The starting design is a 63-residue minibinder that lays its first helix across the chloroplastic ATP synthase delta chain of Sorghum bicolor, with a loop and second helix alongside.

Target sequence: AEAAADSYASALSEVAVENGTLEQTVSDLEKLQKIFADETVAEFFDNPTVPREEKTALIDEIAKSYELQPHVVNFINVVVDNFRATILPEIVVEFENIFNSLTGTEVATVTSVVQLESQDLAQIAQHVQKMTGAKNVRLKTQLDPELIAGFTVQYGRDGSSLIDMSVRKQIEEITSEFELPDVPLEV

Starting design: NFSSSAARFIKTLIRIIAIMPDDEQKKKFIKRLLKSLSEDSYEELLELVTDSSLKEEIKAIIQ

Here is the predicted structure of the unmutated complex.
């Protein structure tokens, strides 16, 4: 299963490189990942009793609604024809790995208590780029309300946690602007 | 009544529509589906929809 996903992802990456459509292909695959992760959808495509014409009709509706590139549509048809729809999410993961390798992109996961603003994300991306030497940085964000610090950043193949200077900066702002409350201090 | 193959196709399509994040694209997709079906089929279509939020959205578009 993992080896099959590698083979499909490699083949698609060769087409996307030749077409100069790597970024558009990644975008289309991310849309498809959620669709094919649905068990009912994957079972429909992998069911040998479903006529090929019915599968093609559904693929066409997906392609129209999501405005998929033609080579991605052709790729889905090949995957479905080989009864591999259930591994399509794994294919997407492998394609993203190939894409990141080809583009020199470092992926960093930012876990935060609250949703970060685009300015904060840009600063985190710049820091990761400096630390890793990567040509490009892609941030993936997630929320963790149980996180003690404001946010952590994990990057690299082994993953590294980084407590950002903005947490320290927020603490410094509070202490520098601290005002005594009007209420008793013992409360 | 929908044949078993038609019901299967429509049920799968409904699940794909439910996954769509963009409300405007979702509405366009629903409108295309409704246009492809006769009005006599709308009750059976709604019986195939398990997501109550999506079911209400489809009912609103029918009106």
């Amino acid at each position: 299963a993992e080896a099959a996903a590698d083979s499909y992802a490699s083949a698609l990456s060769e087409v996307a490189v030749e077409n100069g459509t790597l970024e558009q292909t990644v975008s289309d695959l991310e849309k498809l990942q959620k669709i094919f992760a649905d068990e009912t959808v994957a079972e429909f495509f992998d069911n040998p009793t479903v006529p090929r014409e019915e599968k093609t009709a559904l693929i066409d509706e997906i392609a129209k609604s999501y405005e998929l590139q033609p080579h991605v549509v052709n790729f889905i048809n090949v995957v479905v024809d080989n009864f591999r729809a259930t591994i399509l999410p794994e294919i997407v993961v492998e394609f993203e790995n190939i894409f990141n390798s080809l583009t020199g992109t470092e992926v960093a996961t930012v876990t935060s208590v609250v949703q970060l603003e685009s300015q904060d994300l840009a600063q985190i991306a710049q820091h990761v780029q400096k630390m890793t030497g990567a040509k490009n940085v892609r941030l993936k964000t997630q929320l963790d309300p149980e996180l003690i610090a404001g946010f952590t950043v994990q990057y690299g193949r082994d993953g590294s946690s980084l407590i950002d200077m903005s947490v320290r900066k927020q603490i410094e702002e509070i202490t520098s602007e601290f005002e005594l409350p009007d209420v008793p201090l013992e409360v | 009544n929908f044949s078993s193959s038609a019901a299967r196709f429509i049920k799968t399509l409904i699940r794909i529509i439910a996954i769509m994040p963009d409300d405007e694209q979702k509405k366009k997709f629903i409108k295309r589906l409704l246009k492809s079906l006769s009005e006599d089929s709308y009750e059976e279509l709604l019986e195939l929809v398990t997501d109550s939020s999506l079911k209400e959205e489809i009912k609103a578009i029918i009106q």

Binder residues Phe9, Thr12, Leu13 and Ile16 rest on a hydrophobic patch around target Val41, Phe44 and Leu58. Nearby, binder Arg8, Arg15 and Arg32 form salt bridges with target Glu54, Asp38 and Glu61, respectively. Every structure and binding change here is computed, not measured.

## Round 1: positions 5 and 19

Q: What does p.Ser5Ala/p.Ile19Thr do?

A: It is predicted to destabilize the complex severely. In helix 1, Ser5 only grazes target Glu54, while Ile19 sits against target Lys34 and Asp38. The variant has no reliable pose, but smaller, more polar threonine may cover that surface poorly.

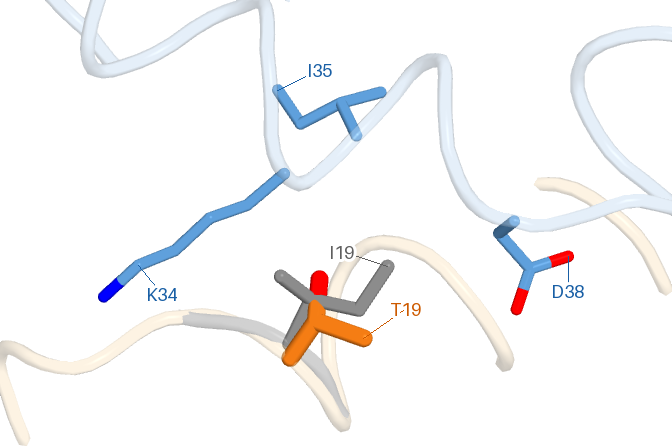
p.Ile19Thr overlaid on the earlier pose near target Lys34, Ile35 and Asp38, with the old side chain gray, the new orange and the target blue. Each close-up shows one of several predicted models, with close polar atoms joined by dashes; a bond that most other predictions lack is treated as absent in the text.

## Round 2: positions 9 and 29

Q: How does p.Phe9Ile/p.Phe29Lys fare?

A: Binding is predicted to be greatly impaired. Phe9 in helix 1 covers target Glu54, Ala57 and Leu58, and Phe29 in helix 2 meets target Ser65. With both rings gone, no convincing pose emerges, and either loss could be responsible.

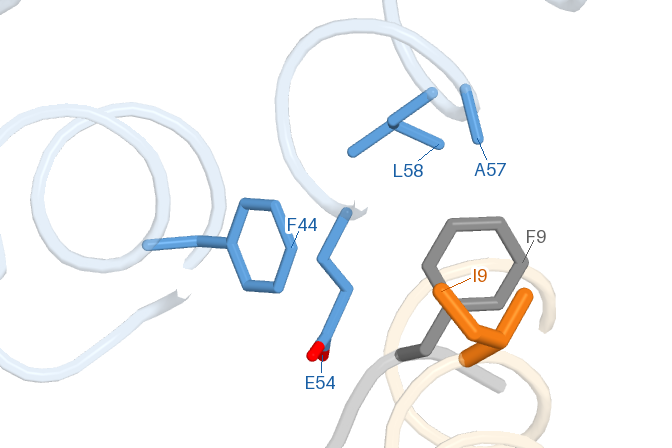
p.Phe9Ile overlaid on the earlier pose near target Glu54, Ala57 and Leu58.

## Round 3: positions 8 and 16

Q: What follows from p.Arg8Ala/p.Ile16Glu?

A: The pair is predicted to impair binding sharply, leaving the pose uncertain. Alanine cannot keep Arg8's salt bridge, and glutamate brings a probably costly charge to where Ile16 nestles among target Ile35, Val41, Leu58 and Ile62.

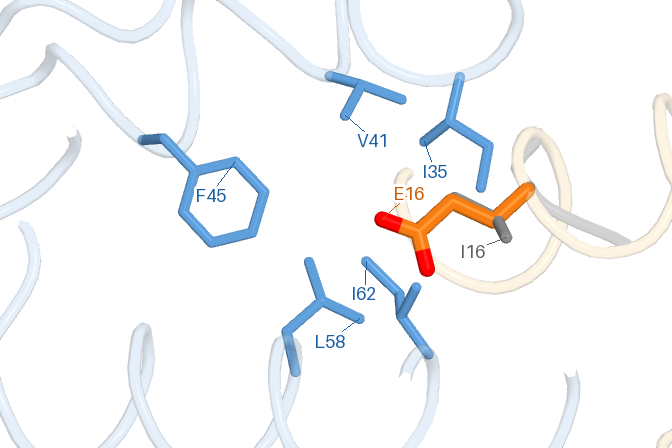
p.Ile16Glu overlaid on the earlier pose among target Ile35, Val41, Leu58 and Ile62.

## Round 4: positions 11 and 20

Q: What about p.Lys11Arg/p.Met20Gln?

A: This variant is predicted to stabilize the complex greatly and becomes the current lead. Position 11 in helix 1 has no steady contact either way. In the loop, Met20 simply leans on target Tyr66. Gln20 keeps that contact and hydrogen-bonds to target Ser65's side chain and backbone, while backbone hydrogen bonds link both Gln20 and Ile16 to Tyr66. This network plausibly explains the gain, although binder Arg32 loses its bond to Ser65.

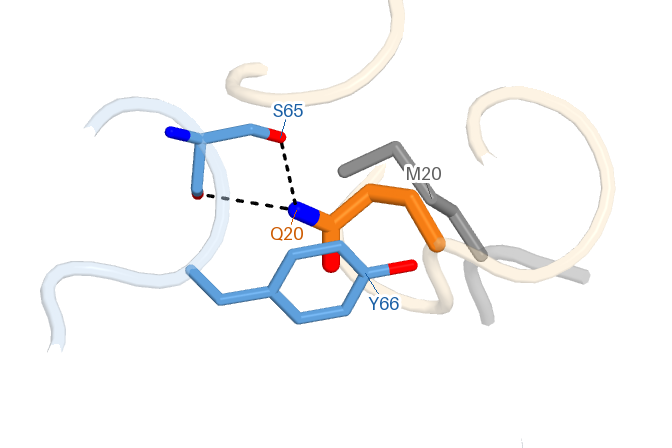
p.Met20Gln beside target Ser65 and Tyr66.

## Round 5: positions 8 and 19

Q: How does p.Arg8Tyr/p.Ile19Arg compare with the current lead?

A: It is predicted to destabilize the complex heavily, and no dependable pose results. Arg8 lies along target Phe44 and Val50 while pairing with Glu54, and tyrosine lacks the charge for that pairing. Arg19 could also be repelled by target Lys34, which Ile19 contacts along with Ile35.

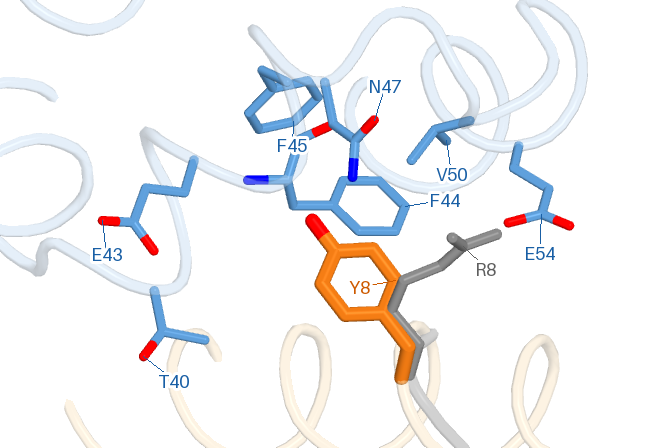
p.Arg8Tyr overlaid on the earlier pose near target Phe44, Val50 and Glu54.

## Round 6: positions 9 and 20

Q: What happens with p.Phe9Tyr/p.Gln20Ala?

A: The change is predicted to impair binding. Tyr9 keeps Phe9's contacts with target Glu54, Ala57 and Leu58 but loses Phe44. Ala20 hardly reaches target Tyr66, and the hydrogen bonds from positions 20 and 16 vanish. That looks like the main cost, despite a new bond from binder Gln25 to target Ser65's backbone.

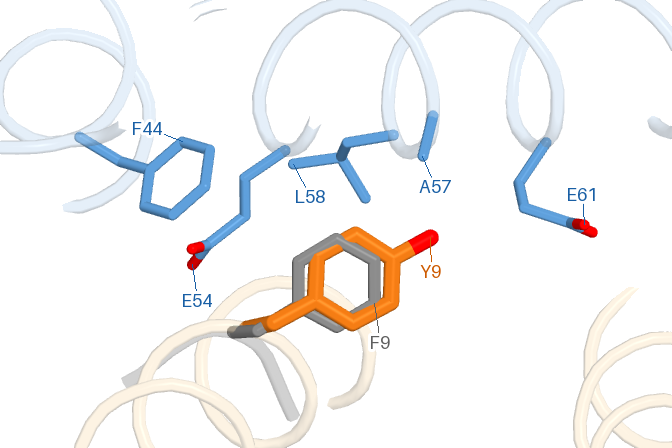
p.Phe9Tyr near target Phe44, Glu54, Ala57 and Leu58.

## Round 7: positions 16 and 19

Q: What is the effect of p.Ile16Leu/p.Ile19Leu?

A: Binding is predicted to be badly impaired, with no trustworthy pose. Both isoleucines touch target Ile35, and Ile16 also reaches the hydrophobic patch. Leucine is similarly greasy but branches farther from the backbone, so shape probably matters at one or both sites.

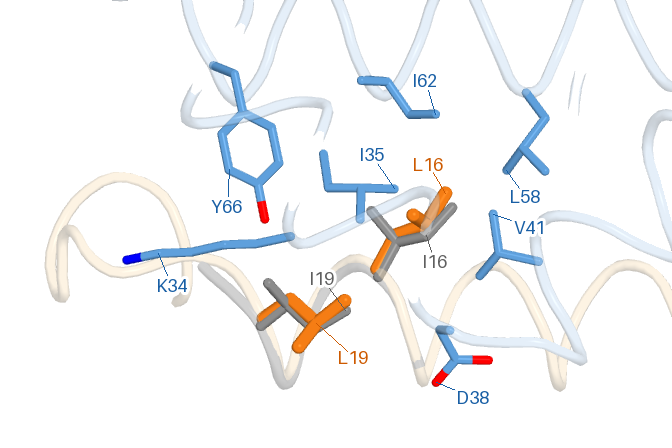
p.Ile16Leu/p.Ile19Leu overlaid on the earlier pose near target Lys34, Ile35, Leu58 and Ile62.

## Round 8: positions 25 and 32

Q: What does p.Gln25His/p.Arg32Asp do in helix 2?

A: It is predicted to destabilize the complex strongly. Gln25 just brushes target Ser65 and Glu67, whereas Arg32 pairs with target Glu61 despite the like charge of nearby Lys64. The new pose is unreliable, but aspartate would be expected to repel Glu61.

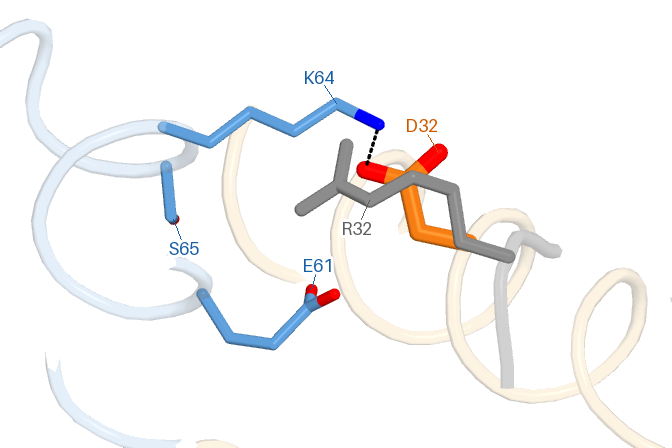
p.Arg32Asp near target Glu61, Lys64 and Ser65.

## Round 9: positions 8 and 19

Q: Where does p.Arg8Phe/p.Ile19Lys land?

A: This pair is predicted to impair binding drastically and yields no clear pose. As in round 5, a ring displaces the salt bridge to target Glu54 and a positive charge arrives near target Lys34. The two effects cannot be separated.

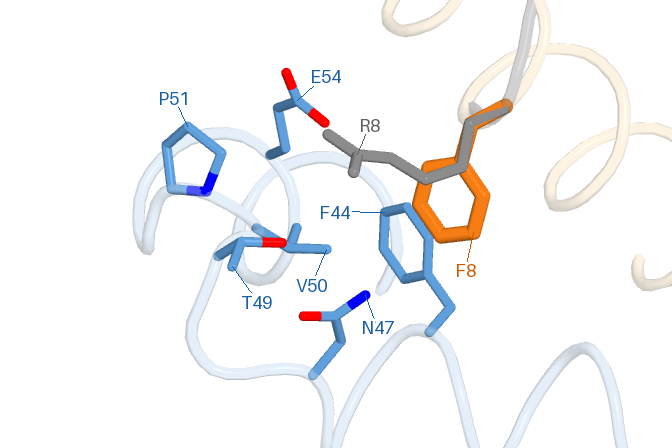
p.Arg8Phe overlaid on the earlier pose near target Phe44, Val50 and Glu54.

## Round 10: positions 12 and 15

Q: How does helix 1 respond to p.Thr12Val/p.Arg15Asp?

A: The complex is predicted to be greatly destabilized, its pose unresolved. Valine is close in size to Thr12, which touches target Val41, Phe44 and Leu58. The likelier problem is Asp15, which puts an acid where arginine pairs with target Asp38 and hydrogen-bonds to Thr40.

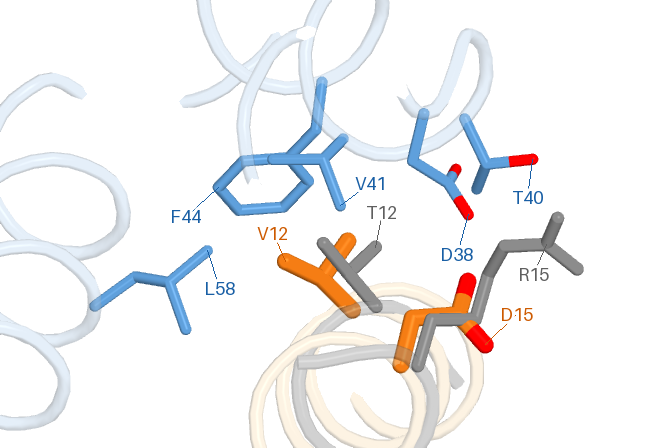
p.Thr12Val/p.Arg15Asp overlaid on the earlier pose near target Asp38, Thr40 and Phe44.

## Round 11: positions 5 and 12

Q: What comes of p.Ser5Arg/p.Thr12Ala?

A: It is predicted to improve binding and takes over as the current lead. Arg5 turns serine's hydrogen bond with target Glu54 into a salt bridge, and binder Arg8 gains a hydrogen bond to target Thr49. Ala12 keeps only target Phe44, giving up Val41 and Leu58. The added charge may help, as may removing a hydroxyl from a greasy patch.

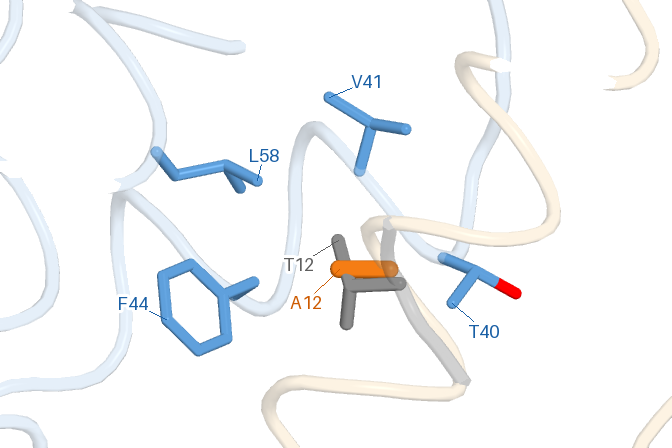
p.Thr12Ala near target Val41, Phe44 and Leu58.

## Round 12: positions 20 and 29

Q: How does p.Gln20Asn/p.Phe29Tyr perform?

A: It is predicted to impair binding severely, with no credible pose. Asparagine may be too short for Gln20's bonds to target Ser65, and tyrosine adds a hydroxyl where Phe29 meets target Glu61 and Ser65. Since Ala20 cost less in round 6, lost reach is probably not the whole story.

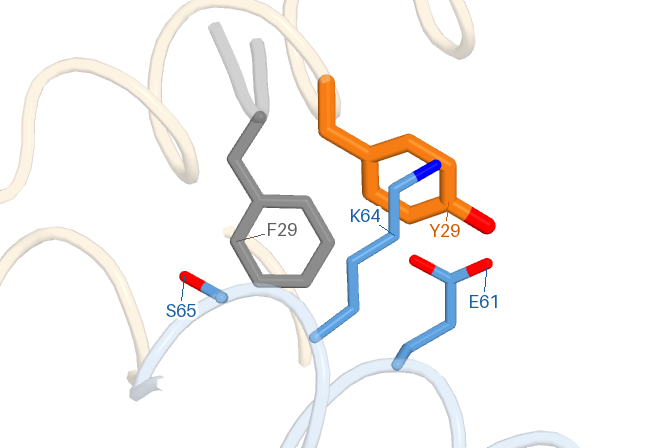
p.Phe29Tyr overlaid on the earlier pose near target Glu61, Lys64 and Ser65.

## Round 13: positions 5 and 9

Q: What does p.Arg5Ser/p.Phe9Arg change?

A: Predicted binding is essentially unchanged, so the current lead stays. Ser5 rests against target Pro51 and Glu54. Arg9 takes over the salt bridge to Glu54, which Arg8 also loses, while its long stem covers target Phe44, Ala57 and Leu58 as the ring did. Gains and losses seem to cancel.

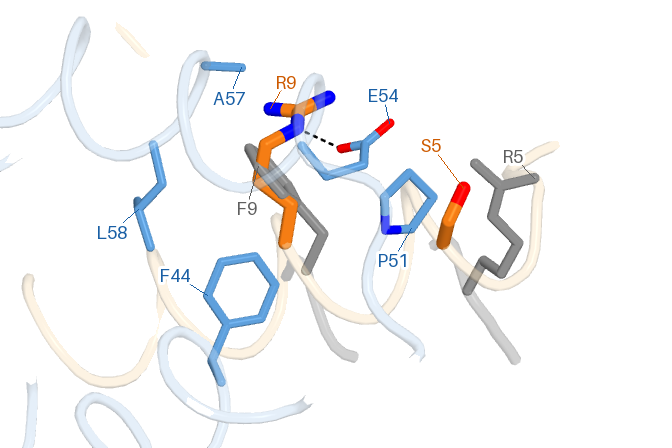
p.Arg5Ser/p.Phe9Arg near target Phe44, Pro51, Glu54 and Leu58.

## Round 14: positions 9 and 29

Q: What is the result of p.Phe9Tyr/p.Phe29Met?

A: The pair is predicted to stabilize the complex and becomes the current lead. Tyr9 retains target Phe44, Ala57 and Leu58, while Met29 keeps target Ser65 and lets go of Glu61. Binder Ile16 regains target Ile35 and binder Gln25 settles against Ser65, though Gln20 loses its bond to that serine's side chain. These shifts do not clearly explain the gain, but they suggest Ala20 was round 6's problem.

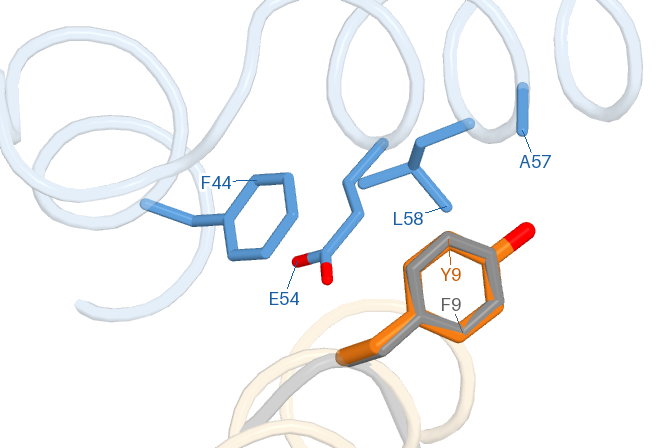
p.Phe9Tyr beside target Phe44, Ala57 and Leu58.

## Round 15: positions 11 and 15

Q: How does p.Arg11Val/p.Arg15Lys turn out?

A: It is predicted to destabilize the complex. Position 11 only skims target Thr40 with either side chain. Lys15 still lies against target Asp38 and Thr40 but loses the salt bridge, suggesting that arginine's reach and broad charged tip matter.

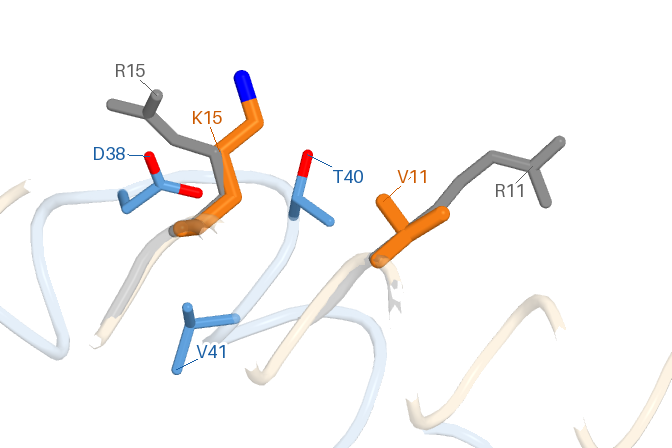
p.Arg11Val/p.Arg15Lys near target Asp38, Thr40 and Val41.

## Round 16: positions 1 and 19

Q: What happens with p.Asn1Ser/p.Ile19Pro?

A: Binding is predicted to be greatly impaired. Position 1, at the binder's tip, makes no lasting contact either way. Pro19 abandons target Lys34 and Ile35 and only grazes Tyr66, while binder Ile16 loses its packing against target Ile35, Val41 and Tyr66. Proline probably distorts the end of helix 1.

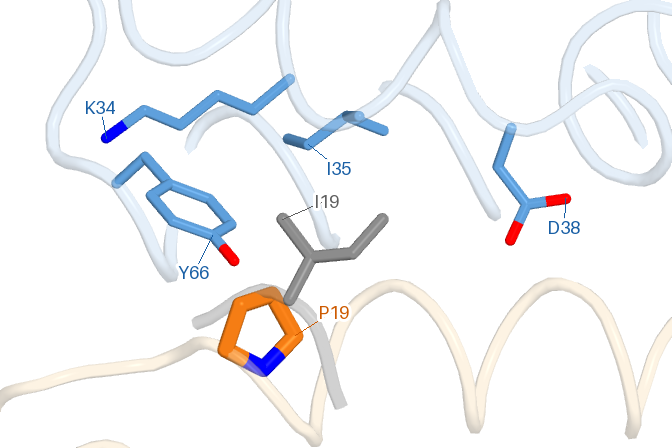
p.Ile19Pro near target Lys34, Ile35 and Tyr66.

## What this target wants

The best design is round 14's, carrying p.Ser5Arg/p.Phe9Tyr/p.Lys11Arg/p.Thr12Ala/p.Met20Gln/p.Phe29Met. It has a confident modelled interface and is predicted to bind far better than the start.

Final design: NFSSRAARYIRALIRIIAIQPDDEQKKKMIKRLLKSLSEDSYEELLELVTDSSLKEEIKAIIQ

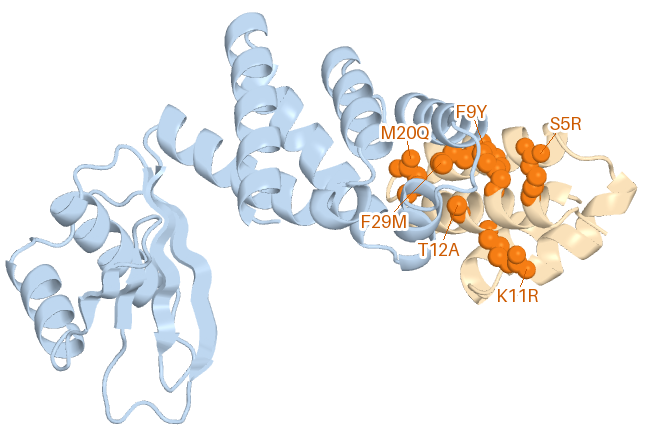
The final complex, with the target pale blue, the binder pale orange and side chains that differ from the start as orange spheres.

The predictions favor a hydrophobic center ringed by polar contacts, though paired replacements leave individual credit uncertain. On the binder, that means isoleucine at 16 and 19, Leu13 against target Leu58, and a large side chain at 9, whether aromatic or arginine. Alanine suffices at 12, and methionine suits 29.

Around the rim, they favor binder arginines at 5 and 8 for target Glu54, at 15 for Asp38 and at 32 for Glu61, plus glutamine at 20 for target Ser65 and Tyr66. They disfavor acids at binder positions 15, 16 and 32, alanine or aromatics at 8, shorter side chains at 20, and every replacement tried for Ile19.